User: The target is a DNA mismatch repair protein from unclassified Caudoviricetes, possibly just one domain of it, and the binder is a nanobody, numbered sequentially along its chain.

Target: MDIRSKVFETVENAVNNDKRYNEYFIIVRGDGFYYVVGKDAITLRLILDLNSCKDMVSFASDKLDEILSKIIRNGFRVAIIPIK

Starting nanobody: QVQLQESGGGLVQAGGSLRLSCAASGYTFSIYLMGWYRQAPGKEREFVAAILSSGRLVYADSVKGRFTISRDNAKNTVYLQMNSLKPEDTAVYYCAALTLDDIWEYYWGQGTQVTVSS

Structure prediction before any mutation:
Amino acid sequence: MDIRSKVFETVENAVNNDKRYNEYFIIVRGDGFYYVVGKDAITLRLILDLNSCKDMVSFASDKLDEILSKIIRNGFRVAIIPIK
Amino acid sequence: QVQLQESGGGLVQAGGSLRLSCAASGYTFSIYLMGWYRQAPGKEREFVAAILSSGRLVYADSVKGRFTISRDNAKNTVYLQMNSLKPEDTAVYYCAALTLDDIWEYYWGQGTQVTVSS
């Protein structure tokens, strides 16, 4: 299963198992990278001033501090979950 | 398993100051972020300020320059110094912590009321 399918499935399973995740901006932790998918990916691209409608964003682990600070500054609460 | 206890709220006149405290306990955790959110009656909870484990400070635009977040790592406590308070700052202030375990979720305090009168 490719990385995109794994990340989408991880998020879907998390939300299905705990509806509180509907209240969170969800970041998926992989090996060396973080991933954001769906509506949260679209939101993140807007926060980062990127001209793309893609429903997946990835960034290297050393960018987490910078990216997270921008997400929370825009009023979001964040959950970070490991890829499954 | 993380417990957060806020204190320092109260009634203050516009232009005044308050200092909020939030102590973290009951844990076997590493905290990535501690901070403050607030909720006014009839409104959604909104971000106020946070300090990340790196020491990076993050403020909402509405409080920047007036509020200062700080941390005492020895006491696992964060503080919010609120100066030049406005009636718009009236809200329940919630302490929040984002932990570094298998799942990084916010832990929330019970909230402390801040009321700013004109």
């Amino acid at each position: 299963m490719d990385i995109r399918s794994k990340v989408f499935e991880t998020v879907e399973n998390a939300v299905n198992n705990d509806k509180r995740y509907n209240e969170y901006f969800i970041i998926v932790r992989g090996d060396g990278f973080y991933y954001v998918v769906g509506k949260d990916a679209i939101t993140l691209r807007l926060i980062l001033d990127l001209n793309s409608c893609k429903d997946m964003v990835s960034f290297a682990s050393d960018k987490l501090d910078e990216i997270l600070s921008k997400i929370i500054r825009n009023g979001f609460r964040v959950a970070i979950i490991p890829i499954k | 398993q993380v417990q957060l206890q806020e204190s320092g709220g109260g009634l203050v006149q516009a232009g005044g100051s308050l200092r909020l405290s939030c102590a973290a306990s009951g844990y076997t955790f590493s905290i990535y972020l501690m901070g403050w959110y607030r909720q006014a009656p009839g409104k959604e909870r909104e971000f106020v300020a946070a300090i990340l484990s790196s020491g990076r400070l993050v403020y909402a635009d509405s409080v920047k320059g007036r509020f200062t977040i700080s941390r005492d790592n020895a006491k696992n406590t964060v503080y919010l110094q609120m100066n030049s308070l406005k009636p718009e700052d009236t809200a329940v202030y919630y302490c929040a912590a984002l932990t570094l375990d298998d799942i990084w979720e916010y832990y929330w305090g019970q909230g402390t009321q801040v009321t700013v009168s004109s």

Expert: All structures and outcomes here come from computed predictions, with no measured affinities behind them.

User: What does Y32S/L33V/L52F/Y59W do to the starting design?

Expert: Predicted affinity falls sharply. In the starting binder, CDR1's Y32 hydrogen-bonds to target D65 and rests against L68, while L33 meets I72. In CDR2, L52 lies against D65 and Y59 grazes R73. Shrinking the CDR1 pair may loosen the hold on this target helix, but the mutant cannot be placed reliably, and no single change can be blamed.

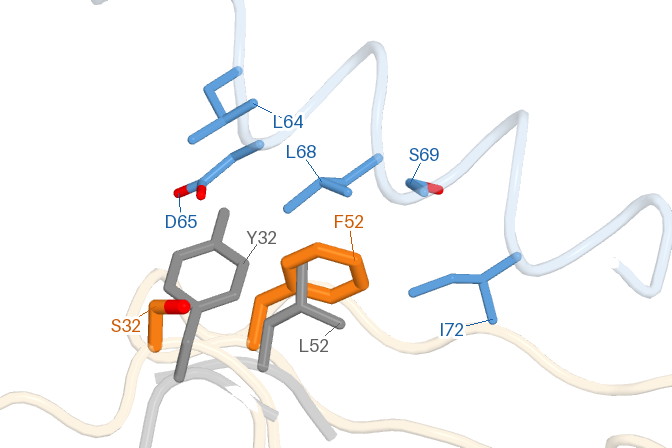
L52F and Y32S near target D65, L68 and I72, with old side chains gray, new ones orange and target residues blue. In every panel, a dashed line is a polar contact in that particular model; the text goes by what most predictions agree on, which may be fewer bonds.

User: What about I103V, in CDR3?

Expert: It is predicted to be harmless, with no real gain. Binder I103 leans on target I81, whereas valine, one carbon smaller, only brushes Y21, I80, I81 and P82. A little trimming seems tolerable here. The starting sequence remains the working design.

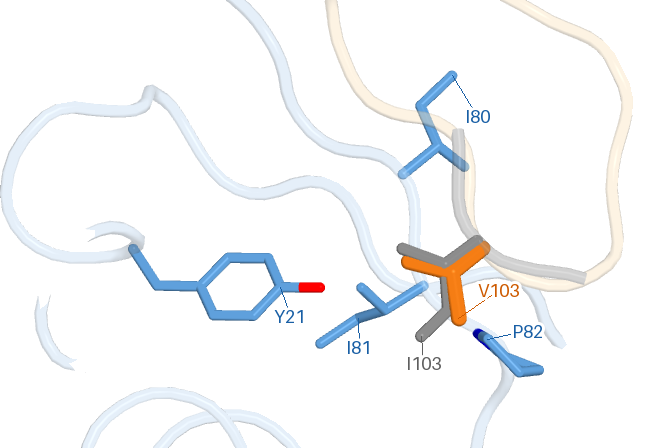
I103V beside target Y21, I80, I81 and P82.

User: And R56N, in CDR2?

Expert: Predicted affinity decreases. Binder R56 lies against target S69 and hydrogen-bonds to it. Asparagine can also form hydrogen bonds but may be too short to make this one, though the mutant's position is too uncertain to tell. R56 stays.

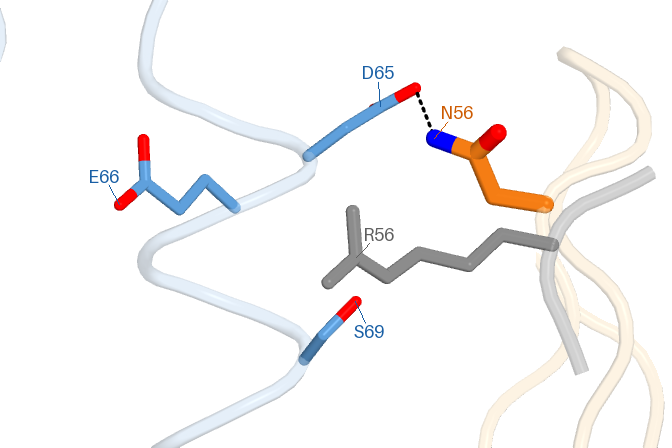
R56N near target D65, E66 and S69.

User: How does L33G fare?

Expert: It is predicted to weaken binding greatly, and no dependable complex emerges. Binder L33 makes a hydrophobic contact with target I72. Glycine removes that side chain and makes the backbone more flexible, and either effect could be costly.

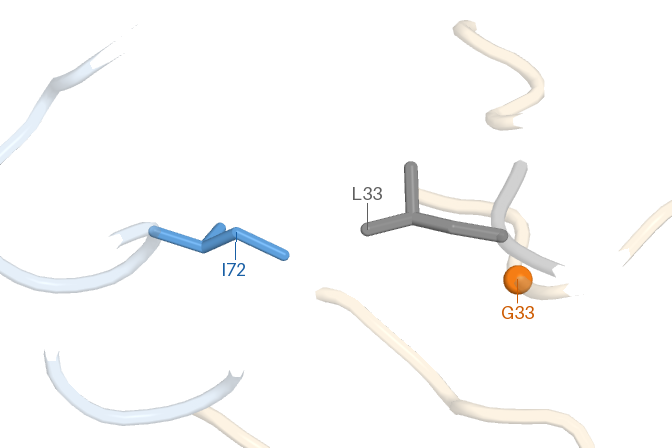
L33G beside target I72.

User: What happens with Y32V/L33I/A50P/Y106T?

Expert: Predicted affinity drops steeply. Besides altering the binder's CDR1 contacts with D65, L68 and I72, this mutant removes the Y106 ring from target Y24, R77 and V78. It also replaces A50, at the edge of target I72, with a proline that could distort the binder's strand. Without a trustworthy pose, these possibilities remain guesses.

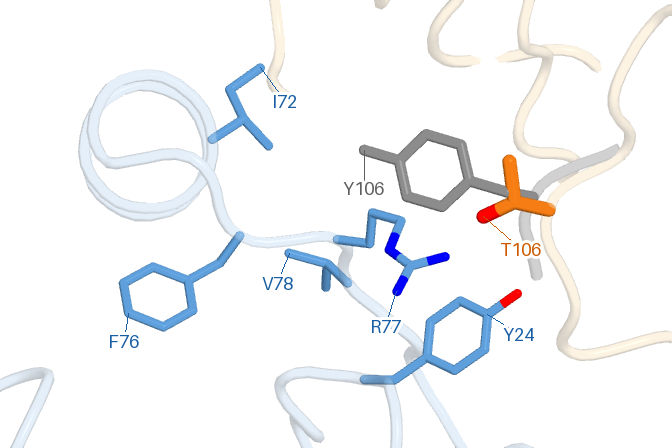
Y106T, overlaid on the working design's pose, near target Y24, R77 and V78.

User: Does W104F matter, given that it stays aromatic?

Expert: It is predicted to be very harmful. Binder W104 sits against target L64 and I80, and its backbone hydrogen-bonds to that of I80. Phenylalanine could form the same backbone bond, so the larger indole ring or its NH probably matters, although the mutant has no reliable placement to confirm this.

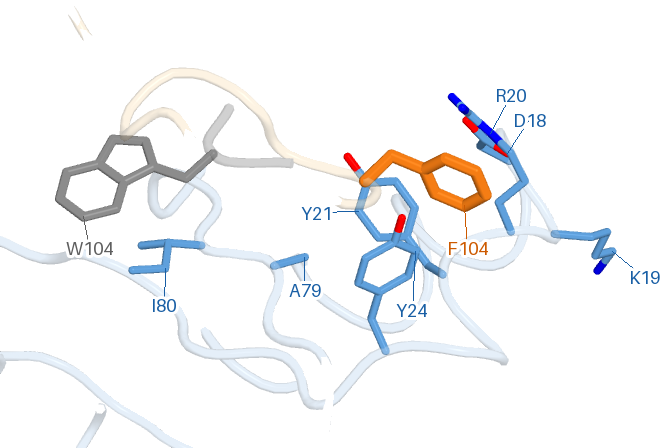
W104F, overlaid on the working design's pose, near target R20, Y21, Y24 and I80.

User: What does L100M do in CDR3?

Expert: Predicted affinity rises, and this mutant becomes the working design. Neither leucine nor methionine touches the target steadily, so direct contacts do not explain it. Elsewhere, binder D102 gains a salt bridge with target R29. Binder R45 is no longer close to the like charge of target R77, nor binder E105 to target D18, while R56 stops resting on S69. The flexible methionine may let the loop settle differently.

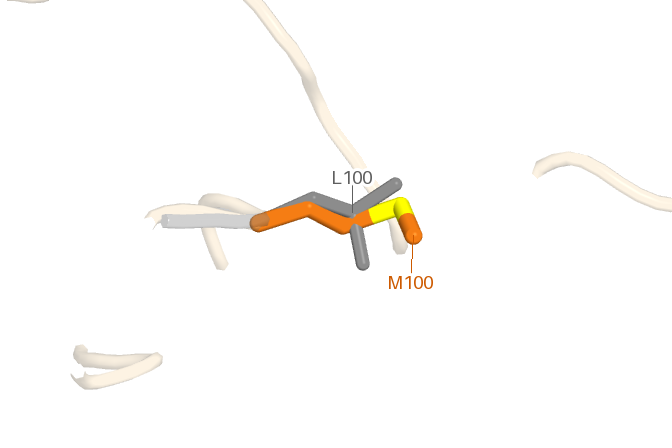
L100M, with no target residue close enough to be drawn.

User: What comes of adding Y32I/L52M/R56Y/I103L?

Expert: Predicted affinity falls a long way. In the working design, binder Y32, L52 and R56 all meet target D65, with R56 also reaching E66, while I103 meets I81. Losing the Y32 hydrogen bond and a positive charge beside those acidic residues could hurt, but the pose is unresolved and the changes cannot be separated.

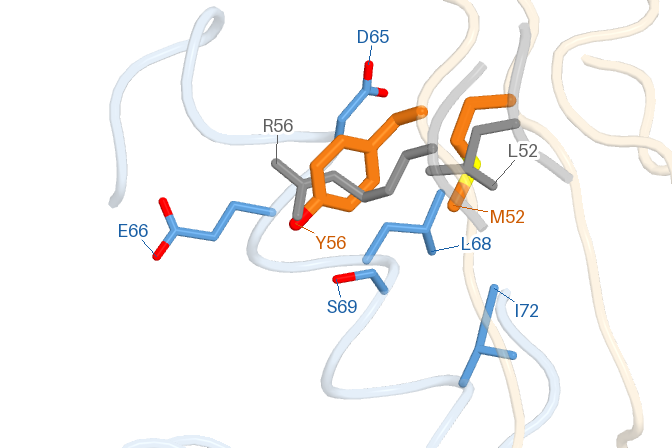
R56Y and L52M near target D65, E66 and L68.

User: How about I103A?

Expert: It is predicted to weaken binding. Alanine gives up the contact with target I81 and only skims I80 and P82, and binder Y106 loses its contact with R77. Since valine is tolerated in the starting design, this position seems to need some hydrophobic bulk. I103 is retained.

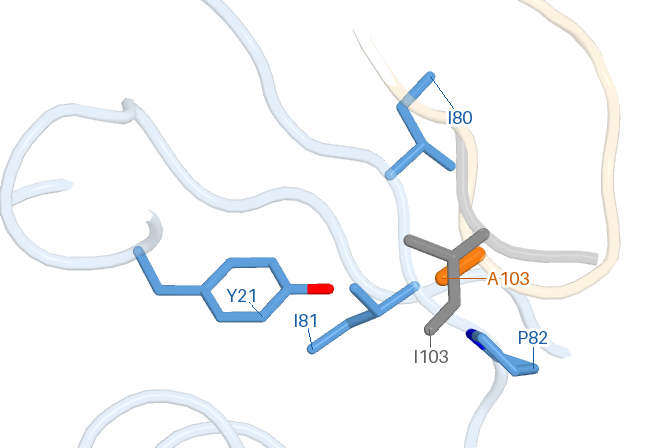
I103A beside target I80, I81 and P82.

User: And L98F, also in CDR3?

Expert: Predicted affinity decreases sharply. Binder L98 is only just in touch with target L68 and V78. A phenyl ring suits such hydrophobic neighbors chemically, but it may not fit among the binder's present side chains. The mutant's placement is too doubtful to show a cause.

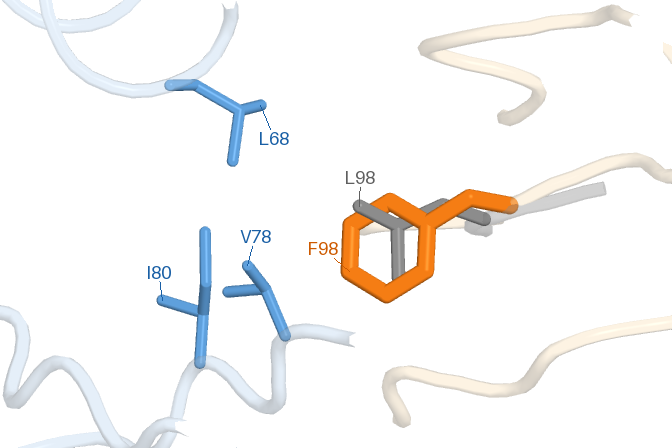
L98F near target L68, V78 and I80.

User: What does Y32K do?

Expert: It is predicted to be harmful. Binder Y32 lies against target L64, D65 and L68 and hydrogen-bonds to both the side chain and backbone of D65. Lysine forms a salt bridge with D65 and keeps the L68 contact, but L64 is lost, and binder R56 leaves D65. Here the new charge pair apparently fails to repay those losses, so Y32 stays.

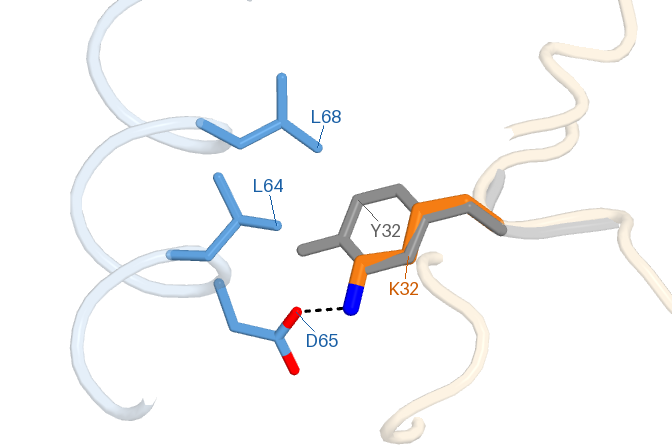
Y32K beside target L64, D65 and L68.

User: What is the outcome of L33V/R56K/I103Y/W104Y?

Expert: Predicted affinity falls heavily, with no credible pose. The mutant shortens binder L33 near target L68 and I72, swaps the R56 side chain lying on D65 and E66, and alters the CDR3 pair that meets L64, I80 and I81. W104F makes the loss of tryptophan a suspect, but this mutant does not isolate it.

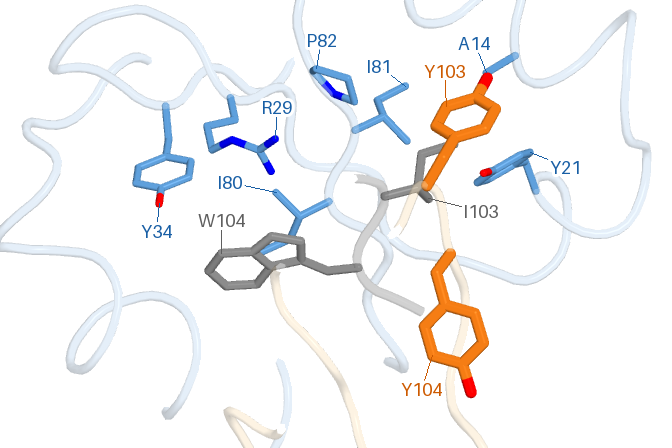
W104Y and I103Y, overlaid on the working design's pose, near target Y21, I80 and I81.

User: And Y32D/L33F/L52F/D102N?

Expert: This set is predicted to weaken binding severely. Y32D brings a negative charge to a position facing target D65, and D102N removes the charge that pairs with target R29. The phenylalanines also add bulk beside the target helix. Any of these could contribute, and the complex is too uncertain to choose among them.

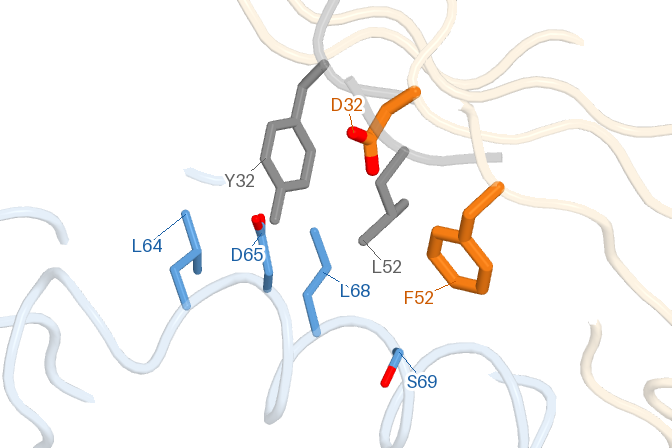
Y32D and L52F near target L64, D65 and L68.

User: What happens with R56I/Y59L/L98F/Y106W?

Expert: Predicted affinity increases, making this the working design. Binder F98 rests against target V78 and I80, where leucine made only glancing contacts. Y106 lay on R77 and V78, whereas W106 meets Y24 and hydrogen-bonds to the V78 backbone. I56 keeps the D65 contact without E66, L59 grazes R73 as tyrosine did, and I103 comes off I81. Since L98F alone is predicted to be very harmful, its effect evidently depends on the accompanying changes, and none earns sole credit.

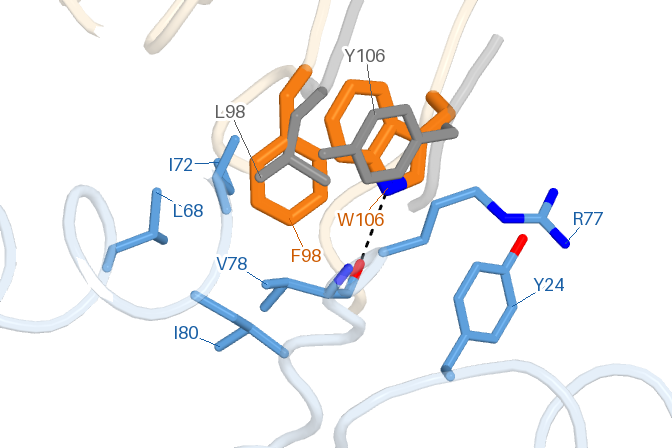
Y106W and L98F near target Y24, R77, V78 and I80.

User: What does Y32K do in this background?

Expert: Here it is predicted to strengthen binding, and it joins the working design. Lysine replaces the hydrogen bond to target D65 with a salt bridge, this time keeping both L64 and L68. Binder L33 gains contact with I72, L52 with L68 and S54 with D65, although D102 loses its backbone hydrogen bond to R29. The earlier Y32K mutant had arginine at 56, so removing that neighboring positive charge may be what lets lysine settle.

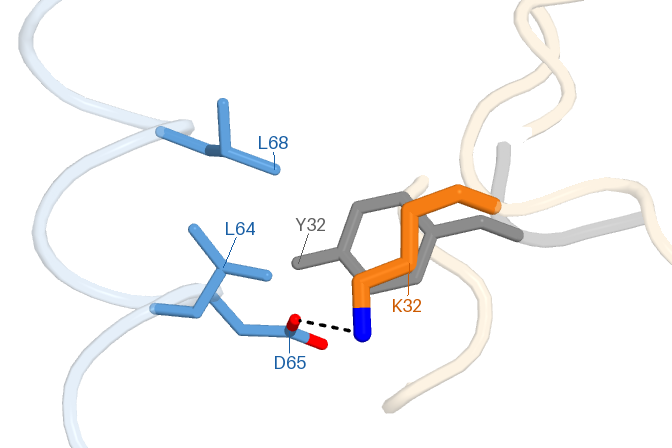
Y32K beside target L64, D65 and L68.

User: How does S54P/I56S/L59W/W104V compare?

Expert: Predicted affinity drops substantially. Binder W104 now nestles among target R20, Y21, Y24, A79 and I80 and hydrogen-bonds to Y21, a role valine is unlikely to fill. Proline removes the S54 hydroxyl that bonds to D65, serine shrinks the I56 side chain lying on D65, and W59 adds bulk near R73. With no settled pose, the blame cannot be divided.

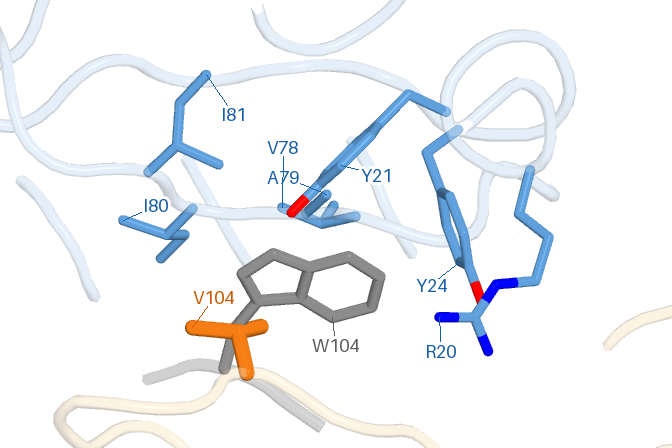
W104V near target R20, Y21, Y24 and I80.

User: What about F98S?

Expert: It is predicted to be highly harmful. Binder F98 covers target V78 and I80, while the small, polar serine makes no lasting contact. Binder K32 also loses L64, L52 loses L68, and S54 no longer presses against D65. In this background, the ring seems both to cover a hydrophobic patch and to support the other loops, so F98 stays.

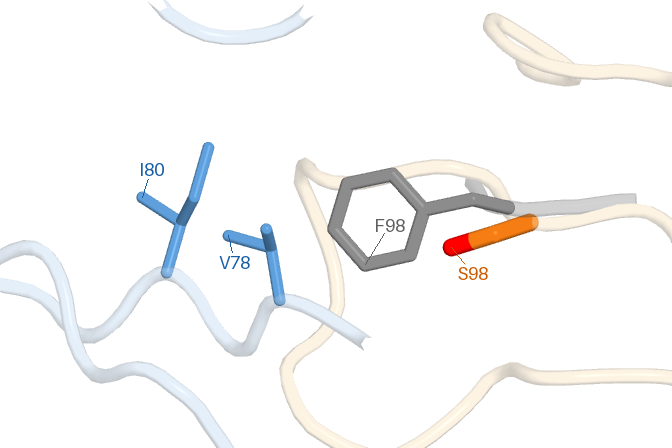
F98S beside target V78 and I80.

User: And going back to tyrosine with W106Y?

Expert: Predicted affinity falls sharply. Tyrosine keeps the contact with target Y24 and the hydrogen bond to the V78 backbone, but gives up tryptophan's contacts with I72 and R77. Binder K32, L52 and S54 suffer the same losses as with F98S. The broader indole probably helps seat the whole binder, and W106 is retained.

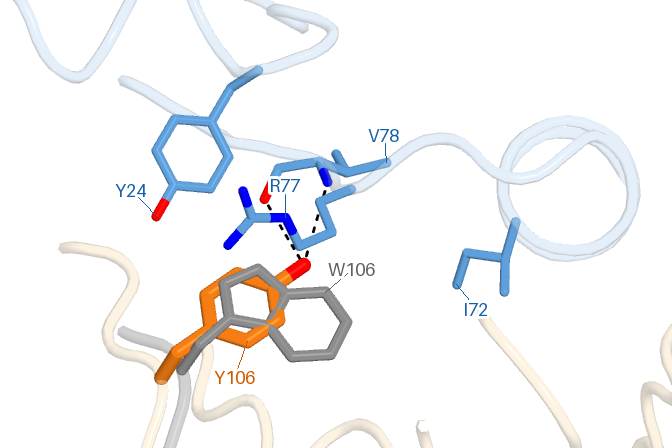
W106Y near target Y24, I72, R77 and V78.

User: What does L52E/S54T/I56G/L59F do?

Expert: It is predicted to weaken binding markedly. Binder L52 lies on target D65 and L68, where glutamate could repel the first and suit the second poorly. Glycine strips away the I56 contact with D65, threonine may disturb the S54 hydrogen bond, and F59 enlarges a side chain near R73. The mutant cannot be positioned with confidence, so these are inferences.

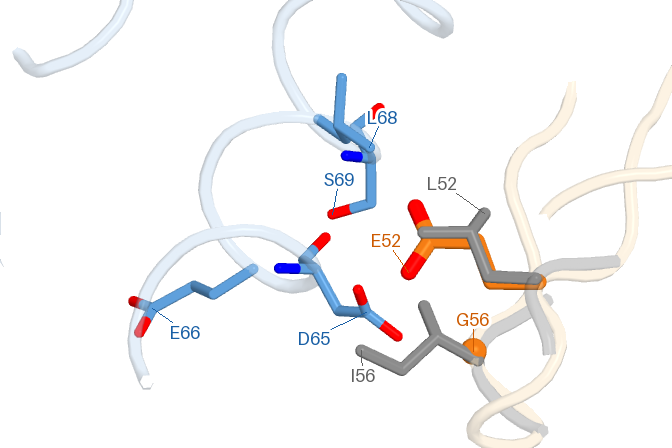
L52E and I56G near target D65, E66 and L68.

User: Which design comes out best, and what does this target want from a binder?

Expert: The best carries Y32K/R56I/Y59L/L98F/L100M/Y106W. Its predicted affinity is far above the starting design's, and its modelled interface is confident.

Final nanobody: QVQLQESGGGLVQAGGSLRLSCAASGYTFSIKLMGWYRQAPGKEREFVAAILSSGILVLADSVKGRFTISRDNAKNTVYLQMNSLKPEDTAVYYCAAFTMDDIWEWYWGQGTQVTVSS

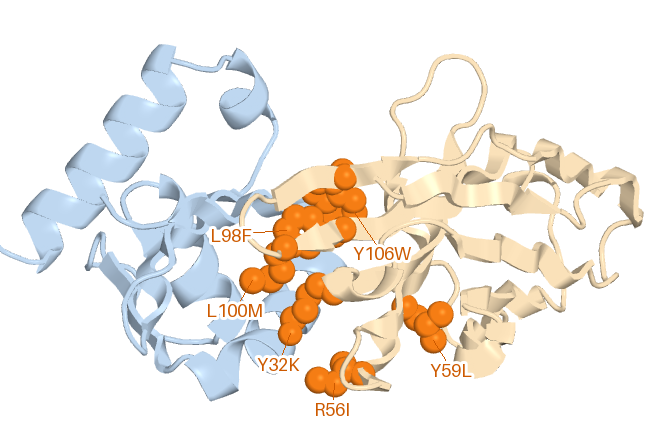
The final complex, with the target pale blue, the binder pale orange and side chains that differ from the start as orange spheres.

The predictions favor large aromatic side chains in CDR3. Binder W104 meets target R20, Y21, Y24, A79 and I80, W106 spans Y24, I72 and R77, and F98 covers V78 and I80. Methionine is favored over leucine at 100 and ends up against L64 and I80, while position 103 seems to need some hydrophobic bulk.

Along the target helix, they favor hydrophobic contact around a well-paired D65. Binder K32 supplies the salt bridge and S54 a hydrogen bond, with L52 and I56 alongside and L33 on I72. Framework F47 meets I72 and R73, Y37 and W108 lie on R77, and D61 pairs with R73, though no mutant tests these.

The predictions argue against smaller rings at 104 or 106, serine at 98, glycine at 33 and alanine at 103. Acidic side chains facing D65 also look unwise, but appear only in combined mutants. F98 and K32 are favored only in the right company, since each lowers predicted affinity when added alone to the design that still has R56, Y59 and Y106.